The target is prepilin peptidase from Photobacterium: MDYQSILHLCENRQRLNTLIETKRNRYNLLLKRSRTLKQQIRYIDEQLITNINTPPIPSPSVSSQQNAAEIFQRTLRQQWKKKQQLLHIETTMAIHAKSIERIEVLVEETTNTLRAYKRQVVNREAIDIQLLLQLKQLEIKLLLTLESYNIDANVSR

The binder starts as: SDEEARRGVLIAILSLQDAEFDSGDPRILRRIRRIIERLMEDPNDIEAREEALRLARRYGIFDDDEERAFVRILRSRR

The predicted pose of the binder on its target:
């Protein structure tokens, strides 16, 4: 395997590792927001339950009853919006987590294969053709993975 | 021999890339990377080989087997 191909493989591995870090940072921000939304939803749930369980007090005016009904309906709409935001955040978090897992496996496989190759080179062993085939396959996989995320990639050649 | 010179460059590239990936200080690794680029262009560049070894020793890039292999290659050139 030529020097340029090894160098490009290593550079693309580093680009994937940087992508993992970016996705972890995004995931952690979403996690923080999801926790805040869950607390807000729980608080609204407790207020709604309290209002349902409290008998209505005879109001001295119709405008006071209309205002209370409007506040209750607005609170229900706020809760529904927060639940929709939470669903979107949790879905996005799951997408990031799955991407991180896939990229980590690829990075680990590349690292292990490169280290096996280096050991054969250092020990003057005949280079295993399966290691060379794995390195060529990994070169393609890293390139395609980086392209799927619209990241500039080094192409061997 | 040319084959041993190419082997030394492979060892240096693979060892530097491990160090860069696992650590590192980009200023130090960028300097060593320039030397590896010289060795890729001319594996028989004696000055670049000696400087690569000196920097690799200073920053602990080679293990003992890698260093012995690279030193043997340093001695082998004409």
């Amino acid at each position: 395997m030529d020097y340029q191909s090894i160098l490009h493989l290593c550079e693309n591995r580093q680009r994937l590792n940087t992508l993992i870090e970016t996705k972890r940072n995004r995931y952690n921000l979403l996690l923080k927001r999801s926790r805040t939304l869950k607390q807000q939803i729980r608080y609204i749930d407790e207020q709604l339950i309290t209002n349902i369980n409290t008998p209505p007090i005879p109001s001295p005016s119709v405008s006071s009853q209309q205002n209370a009904a409007e506040i209750f309906q607005r609170t229900l709409r706020q809760q529904w919006k927060k639940k929709q935001q939470l669903l979107h955040i949790e879905t996005t978090m799951a997408i990031h987590a799955k991407s991180i897992e896939r990229i980590e496996v690829l990075v680990e496989e590349t690292t292990n294969t490169l280290r096996a190759y280096k050991r054969q080179v250092v020990n003057r062993e005949a280079i295993d053709i399966q290691l060379l085939l794995q390195l060529k396959q990994l070169e393609i996989k890293l390139l395609l993975t980086l392209e799927s995320y619209n990241i500039d990639a080094n192409v061997s050649r | 021999s040319d084959e041993e010179a190419r082997r030394g460059v492979l060892i240096a590239i693979l060892s530097l890339q491990d160090a860069e990936f696992d650590s590192g200080d980009p200023r130090i690794l960028r300097r060593i990377r320039r030397i590896i680029e010289r060795l890729m262009e001319d594996p028989n560049d004696i000055e670049a080989r000696e400087e690569a070894l000196r920097l690799a020793r200073r920053y602990g890039i080679f293990d003992d087997d890698e260093e012995r292999a690279f030193v043997r290659i340093l001695r082998s050139r004409r």

Every structure and outcome here is a computed prediction, and none has been tested by experiment.

With E4A+L10F+L14Q+E66I, does the binder hold the target more firmly? No, far less firmly, by prediction. In the starting binder's first helix, E4 pairs with target R124, L10 rests against target Y3 and V121, and L14 against target Y117 and K118. E66, in the fourth helix, pairs with target K118. The variant cannot be placed reliably, so no single mutation can be blamed, and the start remains the parent sequence.

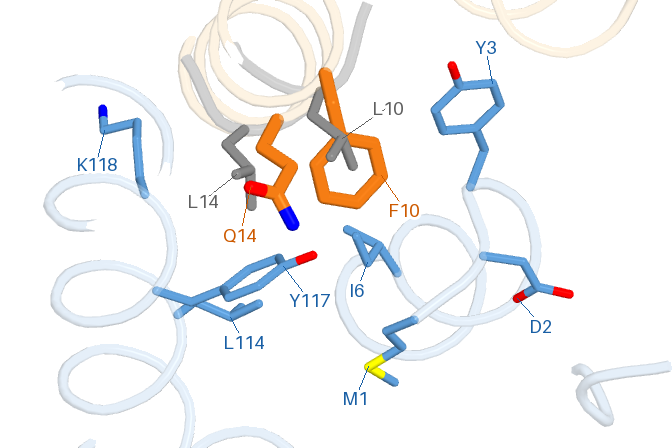
L10F and L14Q, overlaid on the parent's pose near target Y3, Y117 and K118, with old side chains gray, new ones orange and target residues blue. Throughout, dashed lines are the polar contacts of just the one model drawn; some don't hold up in repeat predictions, and the text doesn't count them.

If E4M+L10F+R33M+E66D is built, is it expected to beat the parent sequence? Probably not; it falls far short, with no dependable binding position. Methionine cannot keep the salt bridges from binder E4 to target R124 or from binder R33, in the second helix, to target E11, which may be part of the cost.

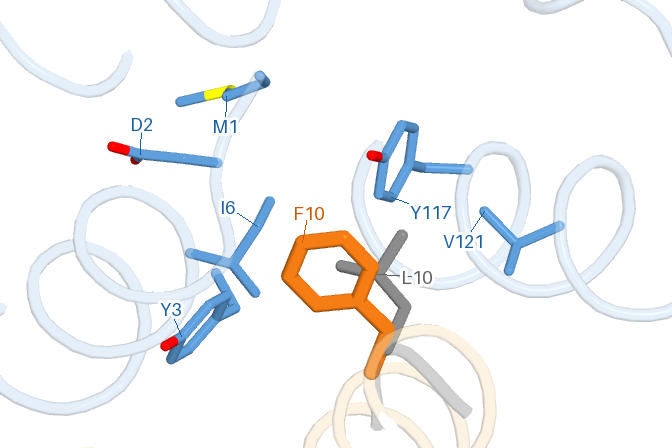
L10F beside target Y3, I6 and V121.

Is Q17K+D18Y harmful or helpful to predicted binding? Helpful, apparently, and both mutations carry forward. In the first helix, binder Q17 lies against target L7 and C10; lysine stays by L7 and forms a salt bridge with target E11. Binder D18 gives up its pairing with target R115 and K118, and tyrosine only grazes target R13 and Q14. The new charge pair may outweigh that loss, though neither mutation is tested alone.

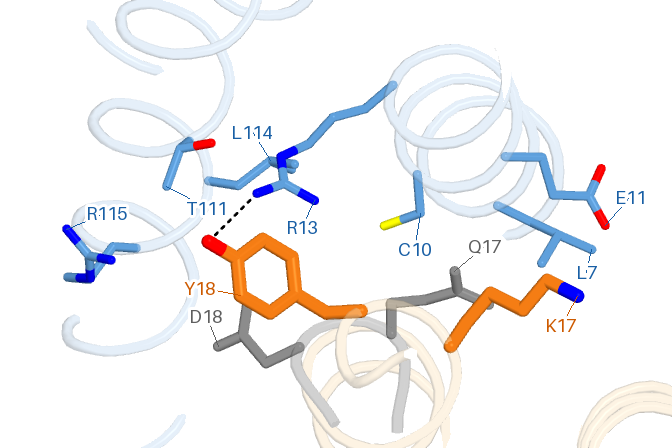
Q17K and D18Y among target L7, E11, R13 and R115.

Good or bad for binding: L10P+I11L+E20N+R72A? Very bad, the prediction says, and no clear pose emerges. Binder L10 and I11 cover target Y3, V121 and V122, while binder E20 has no steady partner and R72 sits near the like charge of target R124. Proline may disrupt the first helix, but its effect is not isolated.

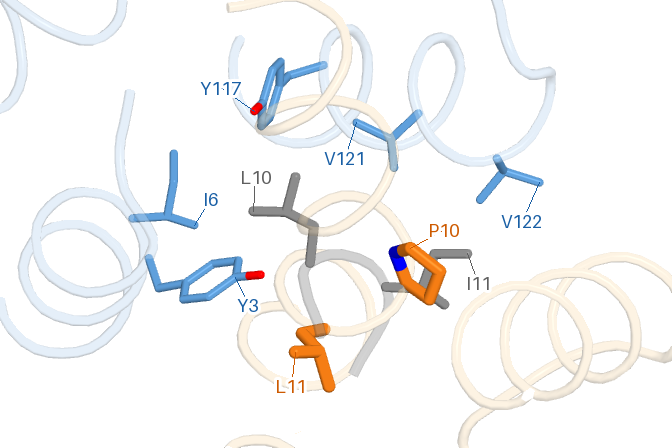
L10P and I11L, overlaid on the parent's pose near target Y3, V121 and V122.

Does S15R+R72E give a firmer hold? No, the modelled hold is far weaker. Binder S15 just brushes target K118, so arginine there may be repelled. Glutamate at binder position 72 looks well matched to nearby target R124, but without a trustworthy pose neither idea can be checked.

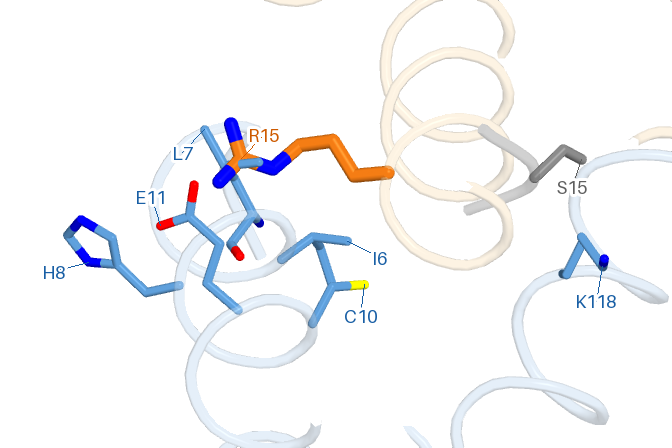
S15R, overlaid on the parent's pose near target L7, E11 and K118.

Can E3D+L10Y+Y18D+D64E beat the parent sequence in predicted binding? Most likely, yes, and it becomes the new parent sequence. Where binder L10 meets target Y3 and V121, tyrosine lies against target Y3 and I6 and hydrogen-bonds to the backbone of target M1. The restored binder D18 pairs with target K118 again. Binder positions 3 and 64 have no steady partners before or after, so positions 10 and 18 are the likelier contributors.

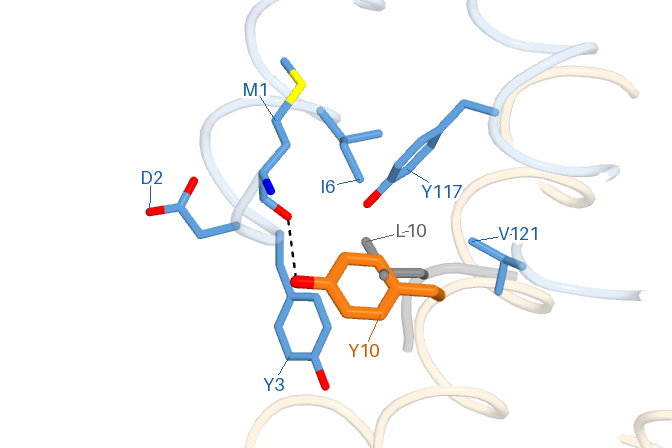
L10Y beside target M1, Y3 and I6.

Does R7Y+V9K+Y10Q+A69L harm or help? It apparently does great harm to computed binding, leaving no reliable pose. The mutations replace binder R7, which hydrogen-bonds to the backbone of target V121 and V122, and binder V9 and Y10, which contact target Y3. They also enlarge binder A69 next to target V122. Any of these could matter.

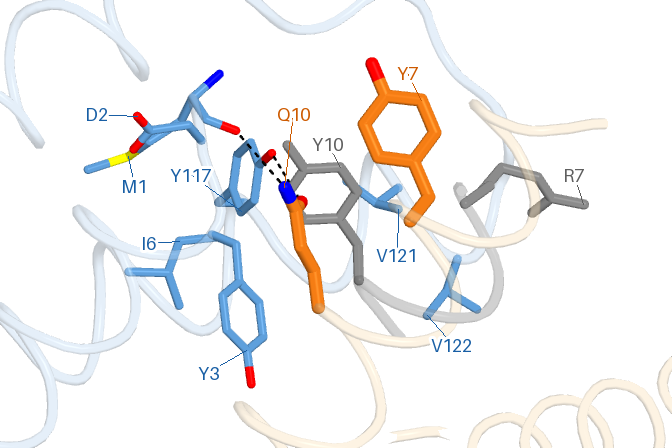
Y10Q and R7Y near target M1, Y3, V121 and V122.

Is Y10I+D18Y good or bad for binding? Neither, as modelled, so the parent sequence stays. Binder I10 loses the hydrogen bond to target M1 but adds contact with target Y117 and V121. Binder Y18 trades the salt bridge with target K118 for contact with target R13 and a hydrogen bond to R115. The gains and losses may cancel.

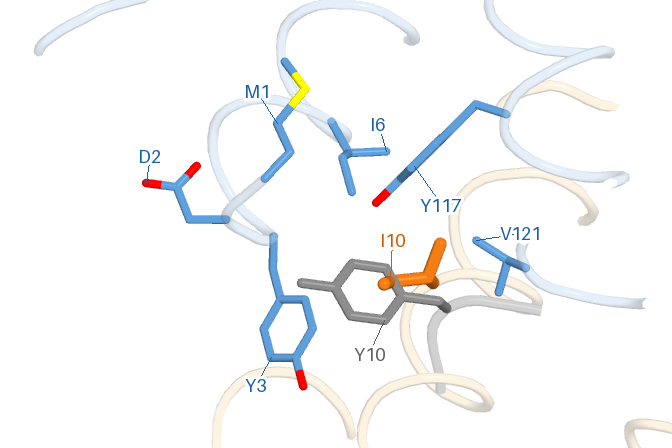
Y10I among target Y3, I6, Y117 and V121.

With Y10I+D18E instead, is the hold firmer? No, it is predicted to be weaker. Binder I10 has the same partners as in the previous step, while E18 pairs with target R13 and R115 in place of K118. The two variants differ only at position 18, so alongside I10, glutamate seems to suit it less than tyrosine, despite the salt bridges.

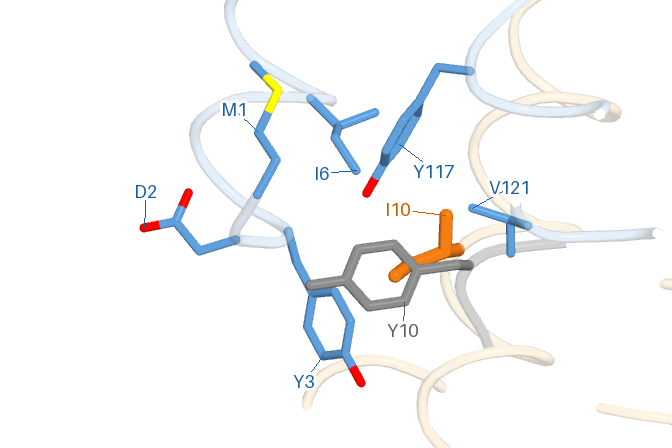
Y10I near target M1, Y3, Y117 and V121.

Supposing Y10I+M40F is made, does it outdo the parent sequence? Probably not; its computed binding falls far short. Binder I10 again loses the bond to target M1. In the second helix, binder M40 nestles against target Y3 and L7; phenylalanine keeps these and adds target Q4, while binder K17 slips off target L7. The rigid ring may fit less well than flexible methionine, though the contacts alone do not explain so large a drop.

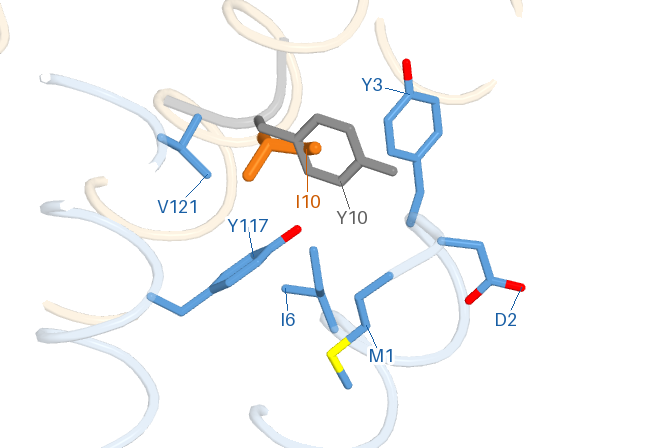
Y10I beside target Y3, I6 and V121.

Is A5K+K17G+F21L+E66D harmful or helpful? Very harmful to predicted binding, apparently. Binder K17, by now lying against target L7 and C10, loses its side chain, leaving a backbone hydrogen bond to target R13. Binder F21 spans target R13, N17 and V107, whereas leucine reaches R13 and T111. Binder D66 still pairs with target K118 but leaves V122, and binder position 5 stays unengaged. Lost side-chain coverage is a plausible cause.

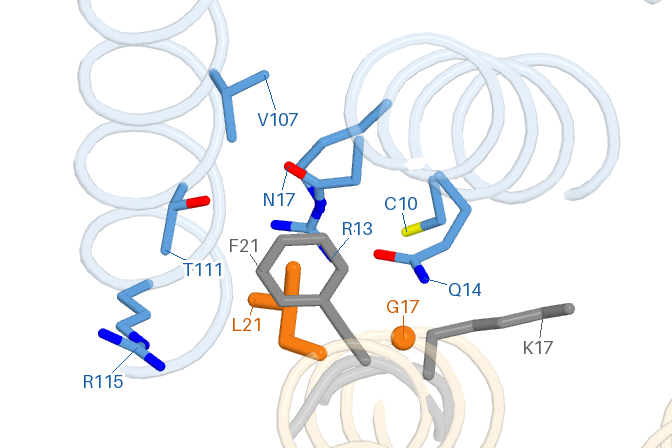
F21L and K17G near target C10, R13, N17 and V107.

Good or bad for binding: E4D+R7D+Y10I+I13A? Very bad, by prediction. The shorter binder D4 loses the salt bridge to target R124. Binder D7 touches target V121 without arginine's hydrogen bonds, I10 loses the bond to target M1, and A13 no longer reaches target Y3. Together these losses probably loosen the early part of the first helix.

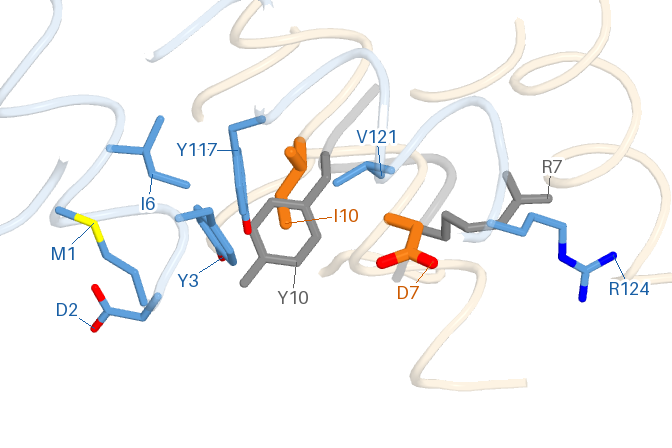
Y10I and R7D near target Y3, V121 and R124.

Does the binder hold on more firmly with I28R+N44R? Yes, more firmly in the model, and both mutations join the parent sequence. Both sit in binder loops, with no steady target contact before or after, and binder K17 even loses touch with target L7. The contacts do not explain this gain.

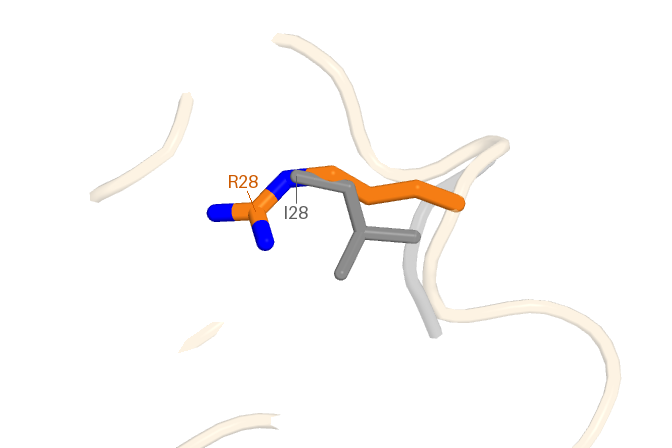
I28R, with no target residue close enough to be drawn.

Is an E4K+E66Q variant expected to bind better than the parent sequence? Probably not; it falls far short. Binder K4 loses contact with target R124, and binder Q66 lies against target K118 and V122 without a salt bridge. Removing acids that face positive target residues is the likely cost, though their shares cannot be separated.

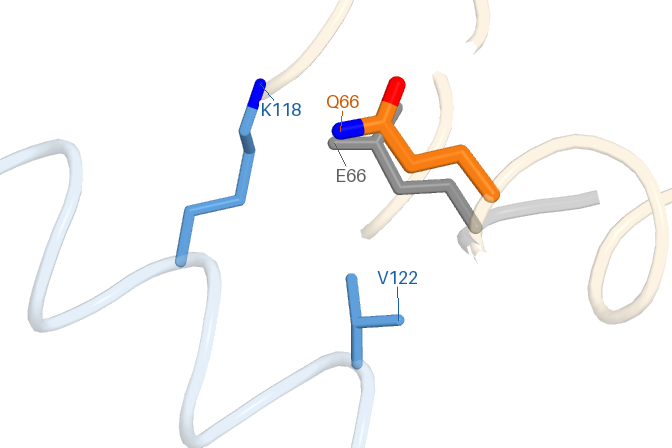
E66Q beside target K118 and V122.

Does Y10R+E66D harm or help predicted binding? Neither, apparently, and the parent sequence stays. Binder R10 keeps the hydrogen bond to target M1 and the contact with Y3, though not with I6. Binder D66 still pairs with target K118, which loses binder D18 but gains a hydrogen bond from binder S15. Enough of the old chemistry seems to survive.

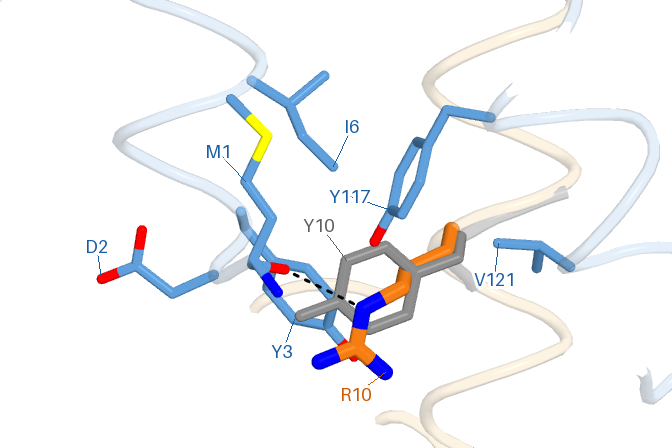
Y10R beside target M1, Y3 and I6.

Is K17V+A69L good or bad for binding? Very bad, as computed, with no convincing pose. Binder K17 leans on target C10, and binder A69 skims target V122. Valine is shorter than lysine and less suited to a helix, while leucine may crowd the target; either could be responsible.

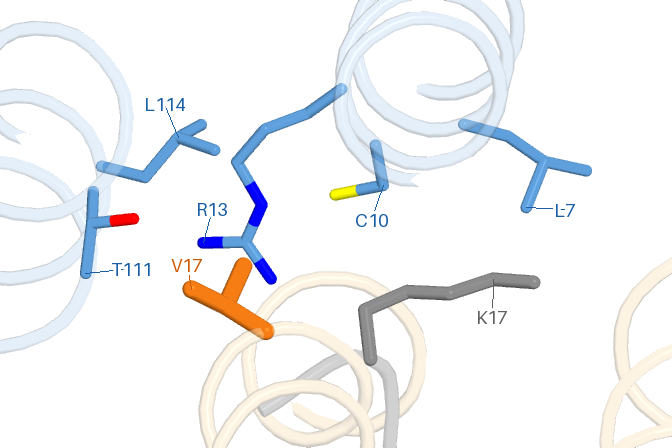
K17V near target L7, C10 and R13.

Does R7D+G24F+P26S+M40Q tighten the hold? No, the predicted hold is much looser. Binder D7 touches target V121 but cannot donate arginine's hydrogen bonds to the backbone there. The more polar binder Q40 keeps target Y3 but loses L7. Binder loop positions 24 and 26 stay unengaged, so suspicion falls mainly on positions 7 and 40.

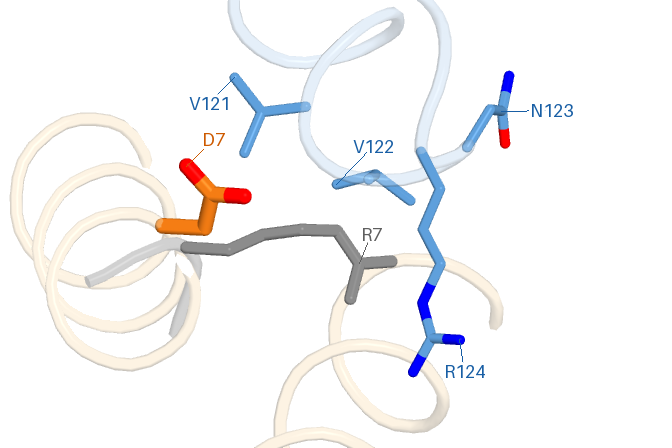
R7D near target V121, V122 and R124.

If D3E+R7N+Y10I+K17G is built, does it beat the parent sequence? Probably not; modelled binding falls far short, and the binder shifts on the target. Binder N7 and I10 touch target V121 and Y117 respectively, without the hydrogen bonds of R7 and Y10. Binder G17 exchanges contact with target C10 for a backbone hydrogen bond to R13, and binder position 3 stays free. Losing these anchors together may allow the shift.

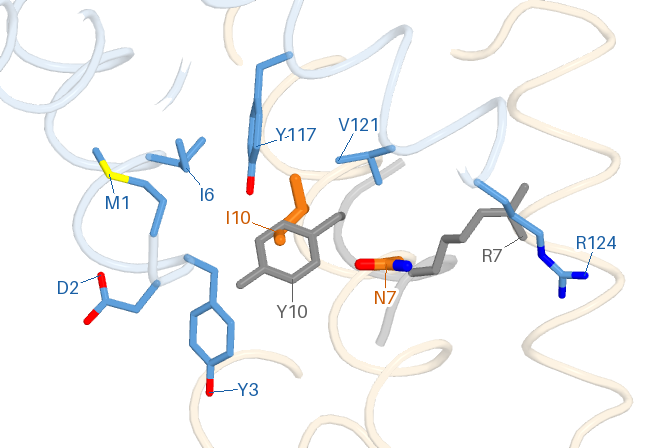
Y10I and R7N near target M1, Y117, V121 and R124.

The best design carries E3D+L10Y+Q17K+I28R+N44R+D64E, has a confidently modelled interface, and is predicted to bind far better than the start: SDDEARRGVYIAILSLKDAEFDSGDPRRLRRIRRIIERLMEDPRDIEAREEALRLARRYGIFDEDEERAFVRILRSRR

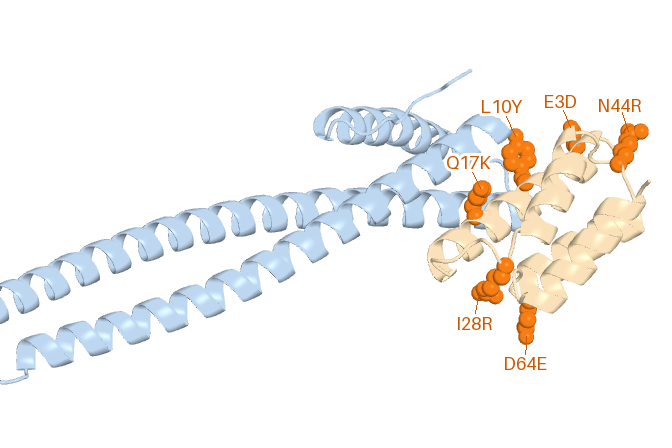
The whole final complex, with the target pale blue, the binder pale orange and side chains that differ from the start as orange spheres.

So what does this target want from a binder? The predictions favor a first helix that lays V9, I11, I13 and L14 over target Y3, I6, Y117, K118 and V122, with aromatic F21 against target R13, N17 and V107. From the second helix, flexible binder M40 covers target Y3 and L7. At binder position 10 they favor tyrosine, which combines a ring with a hydrogen bond to target M1, although arginine and isoleucine each break even in one combination. Binder position 17 appears to suit a long side chain such as lysine.

Around this core, the predictions favor binder R7 bonded to the backbone of target V121 and V122, and binder acids facing positive charges: E4 for target R124, D18 and D22 for target R115, and D18 and E66 for target K118. The binder's loop arginines, R28 and R44, are favored as a pair for no evident reason. The predictions discourage replacing binder E4, R7 or M40, shrinking positions 13, 17 or 21, and putting proline in the first helix, though each of these warnings rests on mutations made in combination.